Mutating a minibinder against an Hsp90 ATPase activator homologue

The target was the Activator of Hsp90 ATPase homologue 1/2-like C-terminal domain-containing protein from Acidimicrobiales.

Target sequence: MSTFPSTPTGRVVTTGAGARLVIERTFKASIEDVWASLTEPDRLARWYGTLVGAARPGETVMVTMTAEEDAVAEPARILACDPPHRFVVEVGVQDPPWHLSVDLVETEGVTTMTFVQTLTDDVDVSDVGPGWEFYADRLTAALSGGVMPDWDADGYLDELSPHYARQRP

Starting binder sequence: LIEGLTDEEKVILLIYFARHLDDPEMKELYKEAREEVKKTLTKEEADYLLEKYHDIVERYERENQ

A model of the two together, with the target as the first chain:
């Protein structure tokens, strides 16, 4: 029986600087292992997609999200990369591009990831929130060698959209 | 616009435009190339060509600035 979706931990945080989607997840894995899963092409391929290019500040990499039926490569511009703790990217060609950050902290073999997306008025958090929860569950499965969630069969959009819709800024 | 190009040429241009997205004209050309790649290549074909040409385009631009 599927254990997906995970209970969502994501929330919308509003400050004077605007709204952000914040998702925290823990993994029973070292910070180095989580970092490798987020940044190395052959690790990303297990759960997220294809990464092409050098992930250095100022460089643009191309990412194809292979779990998506109609995925095309999207540019991701690397704004900051401080291994193994933090990266910041801008993704896509829309205006403004999506601004995403990841921070990692490890304590005694458990790594906490804090994912943040800056929300603009044209982004529906009831769509992107379930999407990021889905990929976070895929990352957990990749790190543990577990069964991957299925977007449709596990009902990610329908199960998780109400959680995020209540938080629309 | 990009329709008459080979699969390789389409992906080479996609990579080139992706490196210049701060220019509005390049951003529009990127979007056109992306749509043409989506229409005419499978995801696997496009990924293969991206992997093949990305470093080549990056290196060529660095050497010919």
């Amino acid at each position: 029986m599927s254990t997906f979706p995970s209970t969502p931990t994501g929330r919308v945080v509003t400050t004077g600087a605007g709204a952000r989607l914040v998702i925290e997840r823990t993994f029973k894995a070292s910070i180095e292992d989580v970092w490798a899963s987020l940044t190395e092409p052959d690790r990303l391929a297990r759960w997220y997609g294809t990464l092409v290019g050098a992930a250095r500040p100022g460089e643009t990499v191309m990412v194809t999200m292979t779990a998506e039926e109609d995925a095309v490569a999207e540019p991701a511009r690397i704004l900051a990369c401080d291994p193994p703790h933090r990266f910041v990217v801008e993704v896509g060609v829309q205006d403004p591009p999506w601004h995403l950050s990841v921070d990692l902290v490890e304590t005694e073999g458990v790594t906490t990831m804090t994912f943040v997306q800056t929300l603009t008025d044209d982004v529906d958090v009831s769509d992107v929130g379930p999407g990021w929860e889905f990929y976070a569950d895929r990352l957990t499965a990749a790190l543990s060698g577990g069964v991957m969630p299925d977007w449709d069969a596990d009902g990610y959009l329908d199960e998780l959209s109400p959680h995020y819709a209540r938080q629309r800024p | 616009l990009i329709e008459g190009l080979t699969d390789e040429e389409k992906v080479i241009l996609l990579i080139y435009f992706a490196r210049h997205l701060d220019d509005p004209e390049m951003k529009e050309l990127y979007k056109e190339a992306r749509e043409e790649v989506k229409k005419t290549l499978t995801k696997e074909e496009a990924d293969y060509l991206l992997e093949k040409y990305h470093d080549i385009v990056e290196r060529y631009e660095r050497e010919n600035q």

All structures were predicted, and each effect came from comparing computed interfaces rather than from measurement.

The first mutant of the starting template carried D47E. In binder helix 3, D47 lay against target T64 and hydrogen-bonded to it. The predicted effect was neutral, and the template kept D47. The longer glutamate only grazed target T50, T64 and T66, suggesting that the original hydrogen bond was dispensable.

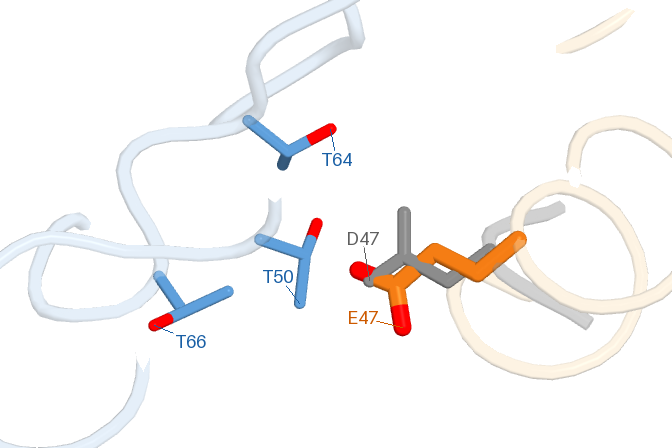
D47E is shown near target T50, T64 and T66, with the old side chain gray, the new one orange and target residues blue. These views use one predicted model apiece and draw its polar contacts as dashes; the text counts only contacts that most of the models share.

Y30S replaced a helix 2 tyrosine that rested on target M62, P75 and V93 and hydrogen-bonded to the backbone of A73. The mutant was predicted to bind worse and was dropped. Serine hardly reached V93, and binder L21 lost its own V93 contact, although binder L14 gained one with M62. Serine was probably too small to cover this nonpolar patch.

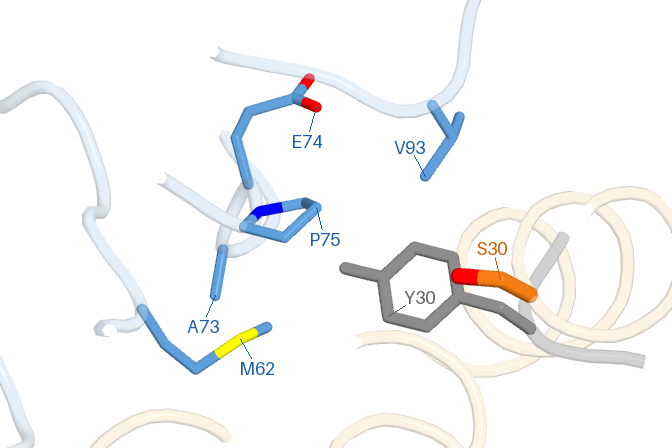
Y30S is shown with target M62, A73, P75 and V93.

H54F changed a helix 3 histidine that sat against target V52 and G53. The calculation favored this mutant, which became the template. Phenylalanine kept both contacts and also reached target M62. Its larger, nonpolar ring likely suited the valine and methionine better than the polar imidazole had.

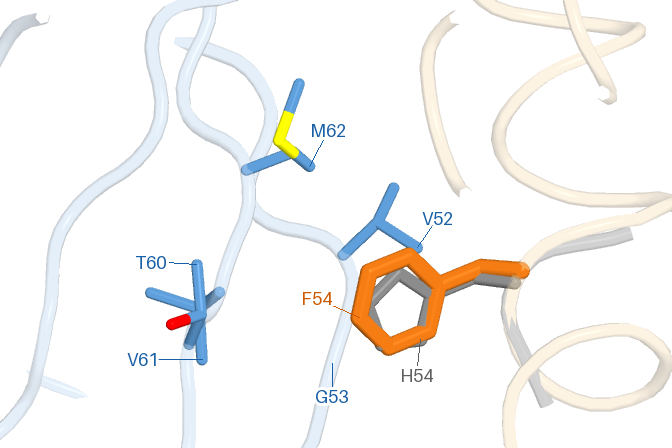
H54F is shown with target V52, G53 and M62.

Next came D22E/D47R/L50Y. Binder loop residue D22 had brushed target R77, while in helix 3, D47 bonded to target T64 and L50 touched target V52 and M62. The predicted effect was strongly negative, so none was kept. E22 had no lasting contact, R47 lay on target T50, Y50 met target A73, and binder K43 lost its packing with T64. Removing leucine from its nonpolar partners may have hurt, but the three effects could not be separated.

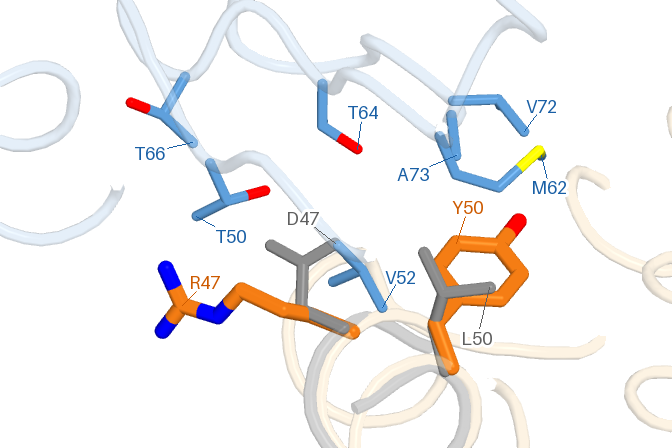
L50Y and D47R are shown with target T50, V52, M62, T64 and A73.

K31R/R34Q/D47E spanned helices 2 and 3. K31 had touched target V93, R34 had leaned on target V72 and formed a salt bridge with E74, and D47 had bonded to target T64. The combination was predicted to stabilize the complex, and all three entered the template. R31 kept the V93 contact, adding a hydrogen bond to its backbone and a salt bridge to target D95. Q34 stayed on V72 and hydrogen-bonded to target E74 and the A73 backbone. E47 bonded to target T50, and binder L14 gained contact with target M62. The richer polar network plausibly helped, though no single mutation could be credited.

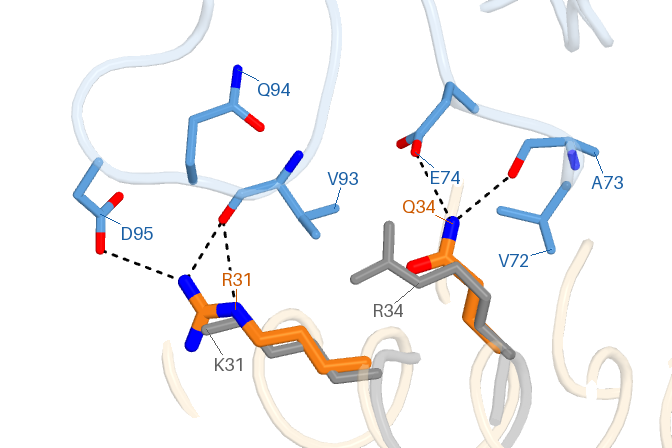
R34Q and K31R are shown with target V72, A73, E74, V93 and D95.

E47T then replaced the glutamate that hydrogen-bonded to target T50. This mutant was predicted to bind better and was carried forward. T47 simply nestled against T50. A short, uncharged side chain may fit this threonine-rich spot at less cost in flexibility, but the contacts alone did not explain the gain.

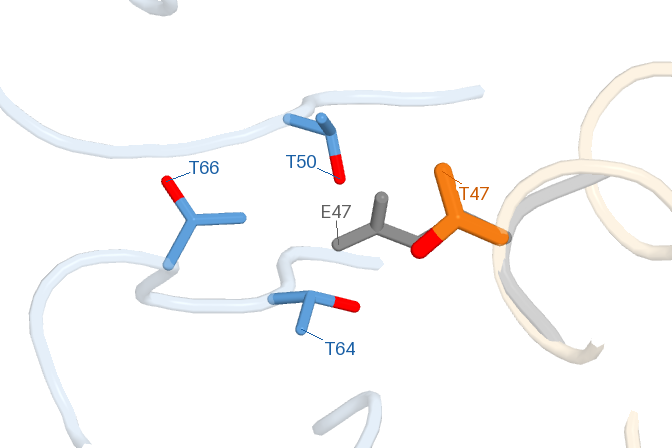
E47T is shown with target T50, T64 and T66.

Y30M exchanged the ring that covered target M62, P75 and V93, along with the hydroxyl bonded to A73. It was heavily disfavored by the calculation, and Y30 stayed. The binder could no longer be placed reliably, so no new contacts could be read. In this background, the flexible methionine apparently could not stand in for tyrosine.

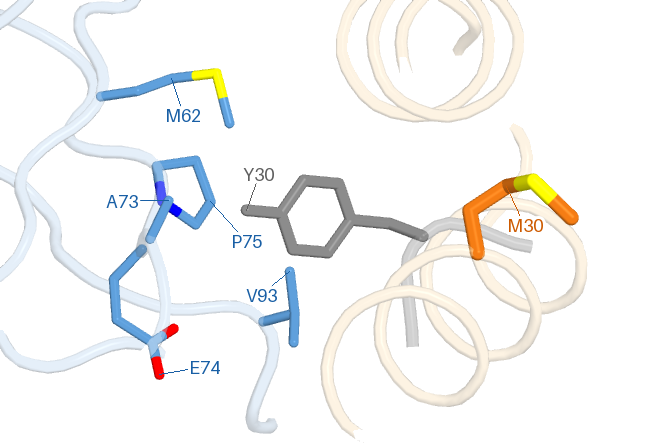
Y30M is laid onto the template's pose, with target M62, A73, P75 and V93.

A46L enlarged a helix 3 residue that had no consistent contact with the target. Predicted binding was essentially unchanged, and the template retained alanine. Leucine reached target T64, A71 and V72, and binder Q34, K43 and T47 gained hydrogen bonds. However, Q34 lost its bond to target E74, and binder K38 and K43 came off target V72 and T64, respectively. The gains and losses seem to have cancelled.

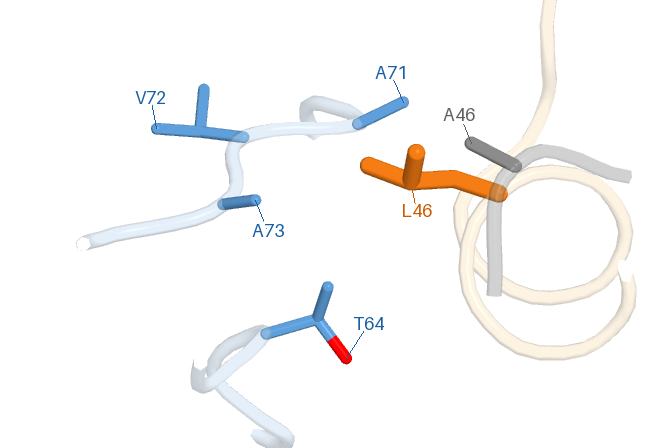
A46L is shown with target T64, A71 and V72.

L21Y altered a binder loop residue tucked against target P75 and V93. It was predicted to destabilize the complex greatly and was discarded. Tyrosine touched the same two residues, but binder R31 lost its packing on V93 and its salt bridge to target D95. The bulkier ring probably disturbed the neighboring fit.

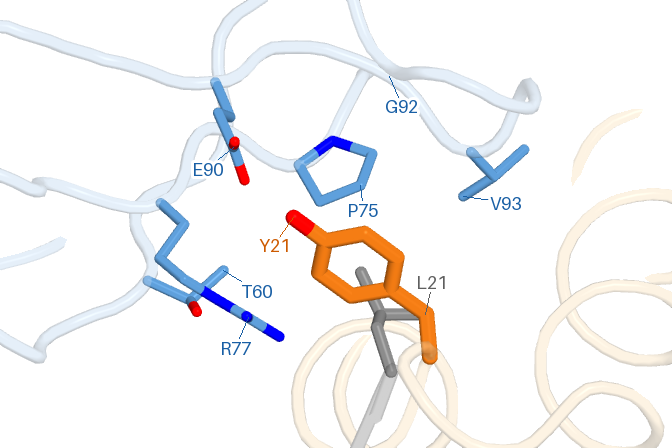
L21Y is shown with target P75, R77 and V93.

H20R/Y30M/T47E combined changes at a loop histidine without a steady partner, the tyrosine on target M62, A73, P75 and V93, and the threonine on target T50. The mutant was predicted to bind far worse, and the template stood. No dependable bound arrangement emerged. Y30M was the likely cause, having done the same alone.

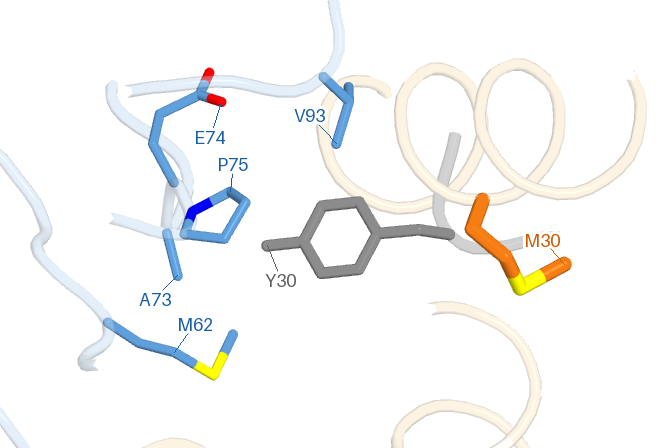
Y30M from the triple mutant is laid onto the template's pose, with target M62, A73, P75 and V93.

Y30I put a branched aliphatic residue where tyrosine had spanned target M62, P75 and V93 and bonded to A73. Its predicted effect was sharply negative, and it was not adopted. The binder's placement was again uncertain, suggesting that hydrophobicity alone was not enough here.

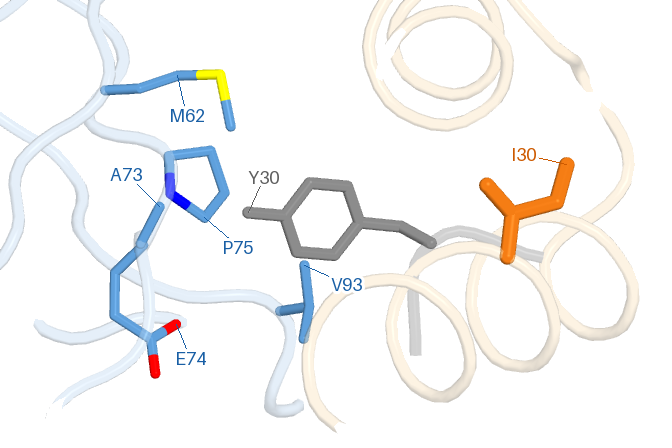
Y30I is laid onto the template's pose, with target M62, A73, P75 and V93.

K27E/R31A/E51I followed. In helix 2, K27 and R31 both lay on target V93 and paired with D95, and R31 also bonded to the V93 backbone. E51 in helix 3 touched target V52. The calculation strongly disfavored the set, which was dropped. E27 and A31 only skimmed V93, and binder D22 lost a salt bridge to target R77, although I51 met target T50 and V52 and binder L50 gained V52. Removing both positive charges near D95 while adding a negative one probably outweighed the new packing.

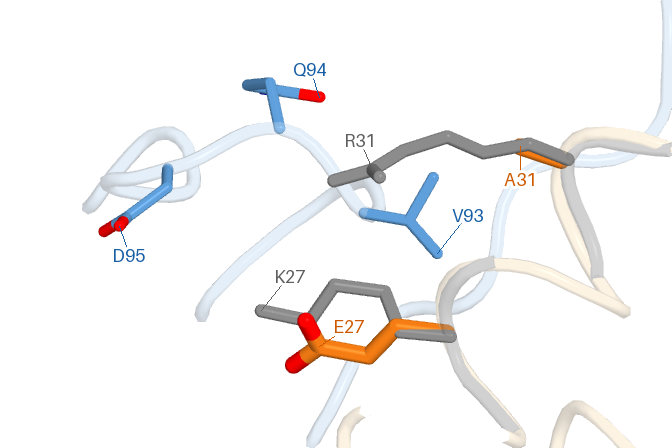
R31A and K27E are shown with target V93, Q94 and D95.

K27H changed only the lysine that touched target V93 and paired with D95. Binding was predicted to be worse, so lysine remained. Histidine stayed on V93 and hydrogen-bonded to its backbone, but neither it nor binder R31 formed a salt bridge with D95. A mostly neutral ring apparently could not replace the charge.

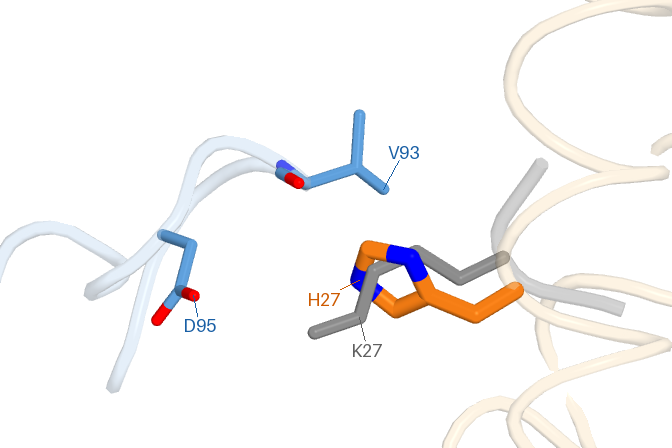
K27H is shown with target V93 and D95.

In Y30M/T47E/D55P, the tyrosine on target M62, A73, P75 and V93 and the threonine on target T50 were replaced together with D55, a helix 3 residue lacking a stable target contact. The calculation was about indifferent, and the template was retained. M30 rested on P75 and V93, and E47 on T50. Binder L50 gained target V52, while binder L14, K38 and K43 lost packing contacts. Methionine at position 30 was thus tolerated in this combination, for reasons the contacts did not reveal.

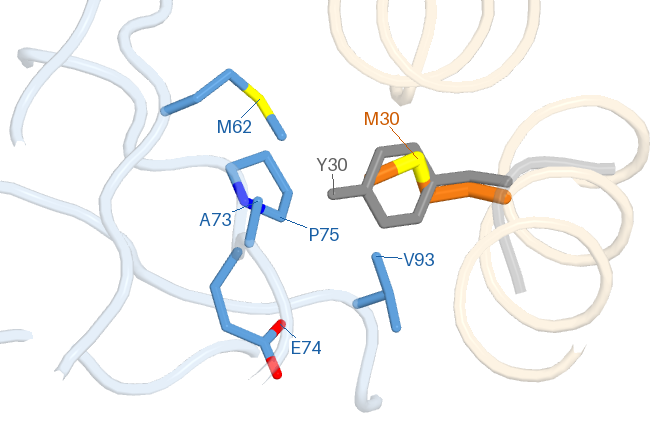
Y30M from this triple mutant is shown with target M62, A73, P75 and V93.

L14Y replaced a helix 1 leucine that lay against target M62. The mutant was predicted to bind much worse and was set aside. Tyrosine kept M62 and bonded to the target A73 backbone, but binder L50 lost M62, and binder R31 lost its packing on target V93 and its salt bridge to D95. Crowding around M62 may have shifted the wider interface.

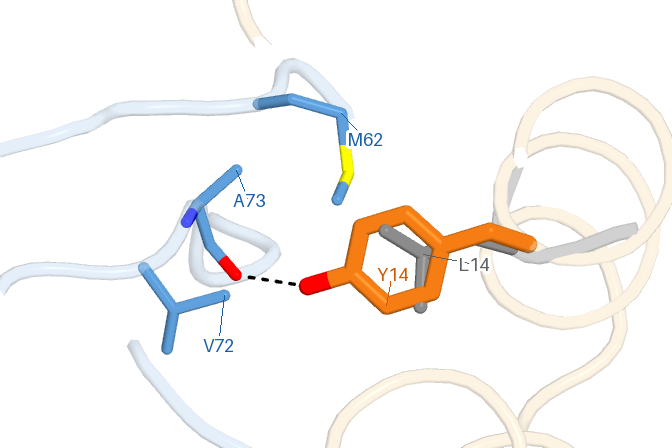
L14Y is shown with target M62, V72 and A73.

K27F placed an aromatic ring where lysine had contacted target V93 and D95. It was predicted to destabilize the complex and was not kept. Phenylalanine still touched V93, but both salt bridges to D95 vanished, as did that between binder D22 and target R77. As with histidine, packing seemed unable to make up for the missing charge.

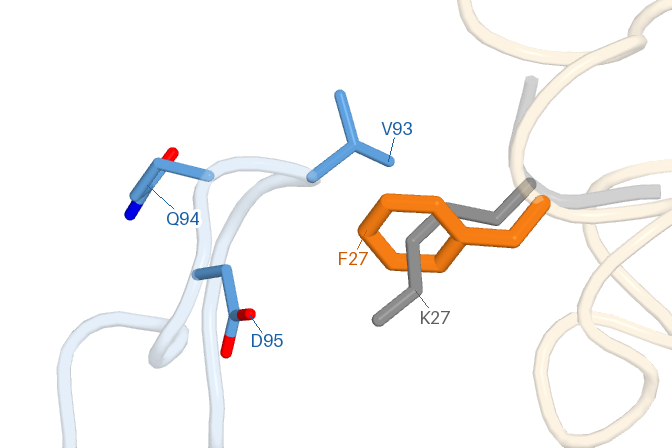
K27F is shown with target V93, Q94 and D95.

The best design carried K31R/R34Q/D47T/H54F. It was predicted to bind far better than the starting binder, with a confidently modelled interface.

Final binder sequence: LIEGLTDEEKVILLIYFARHLDDPEMKELYREAQEEVKKTLTKEEATYLLEKYFDIVERYERENQ

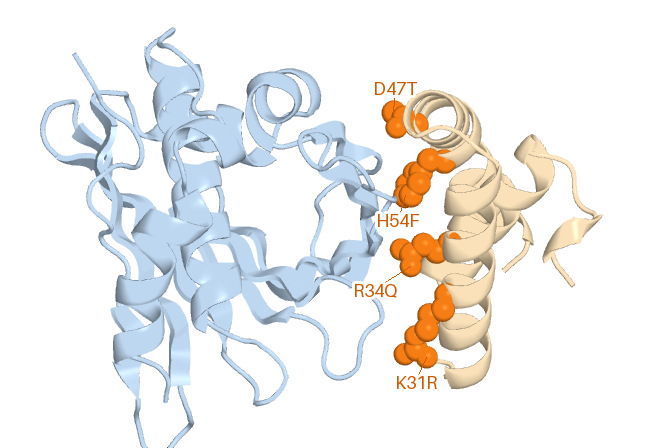
The final complex is shown with the target pale blue, the binder pale orange and the side chains that differ from the start as orange spheres.

Overall, the predictions favored nonpolar cover for target V52, M62, P75 and V93. On the binder, this meant leucines at 14, 21 and 50, phenylalanine at 54, and tyrosine at 30, which also bonded to the target A73 backbone. Around that core, they favored positive side chains at 27 and 31 facing target D95, and a compact threonine at 47 against target T50. The best design also paired D22 with target R77 and hydrogen-bonded Q34 to target A73 and E74, though neither position, nor 31, was mutated alone.

The calculations disfavored tyrosine at 14 or 21, loss of the positive charge at 27, and replacement of Y30 in all but one combination. Extra contacts brought no predicted benefit when they came at the cost of the salt bridges to target D95.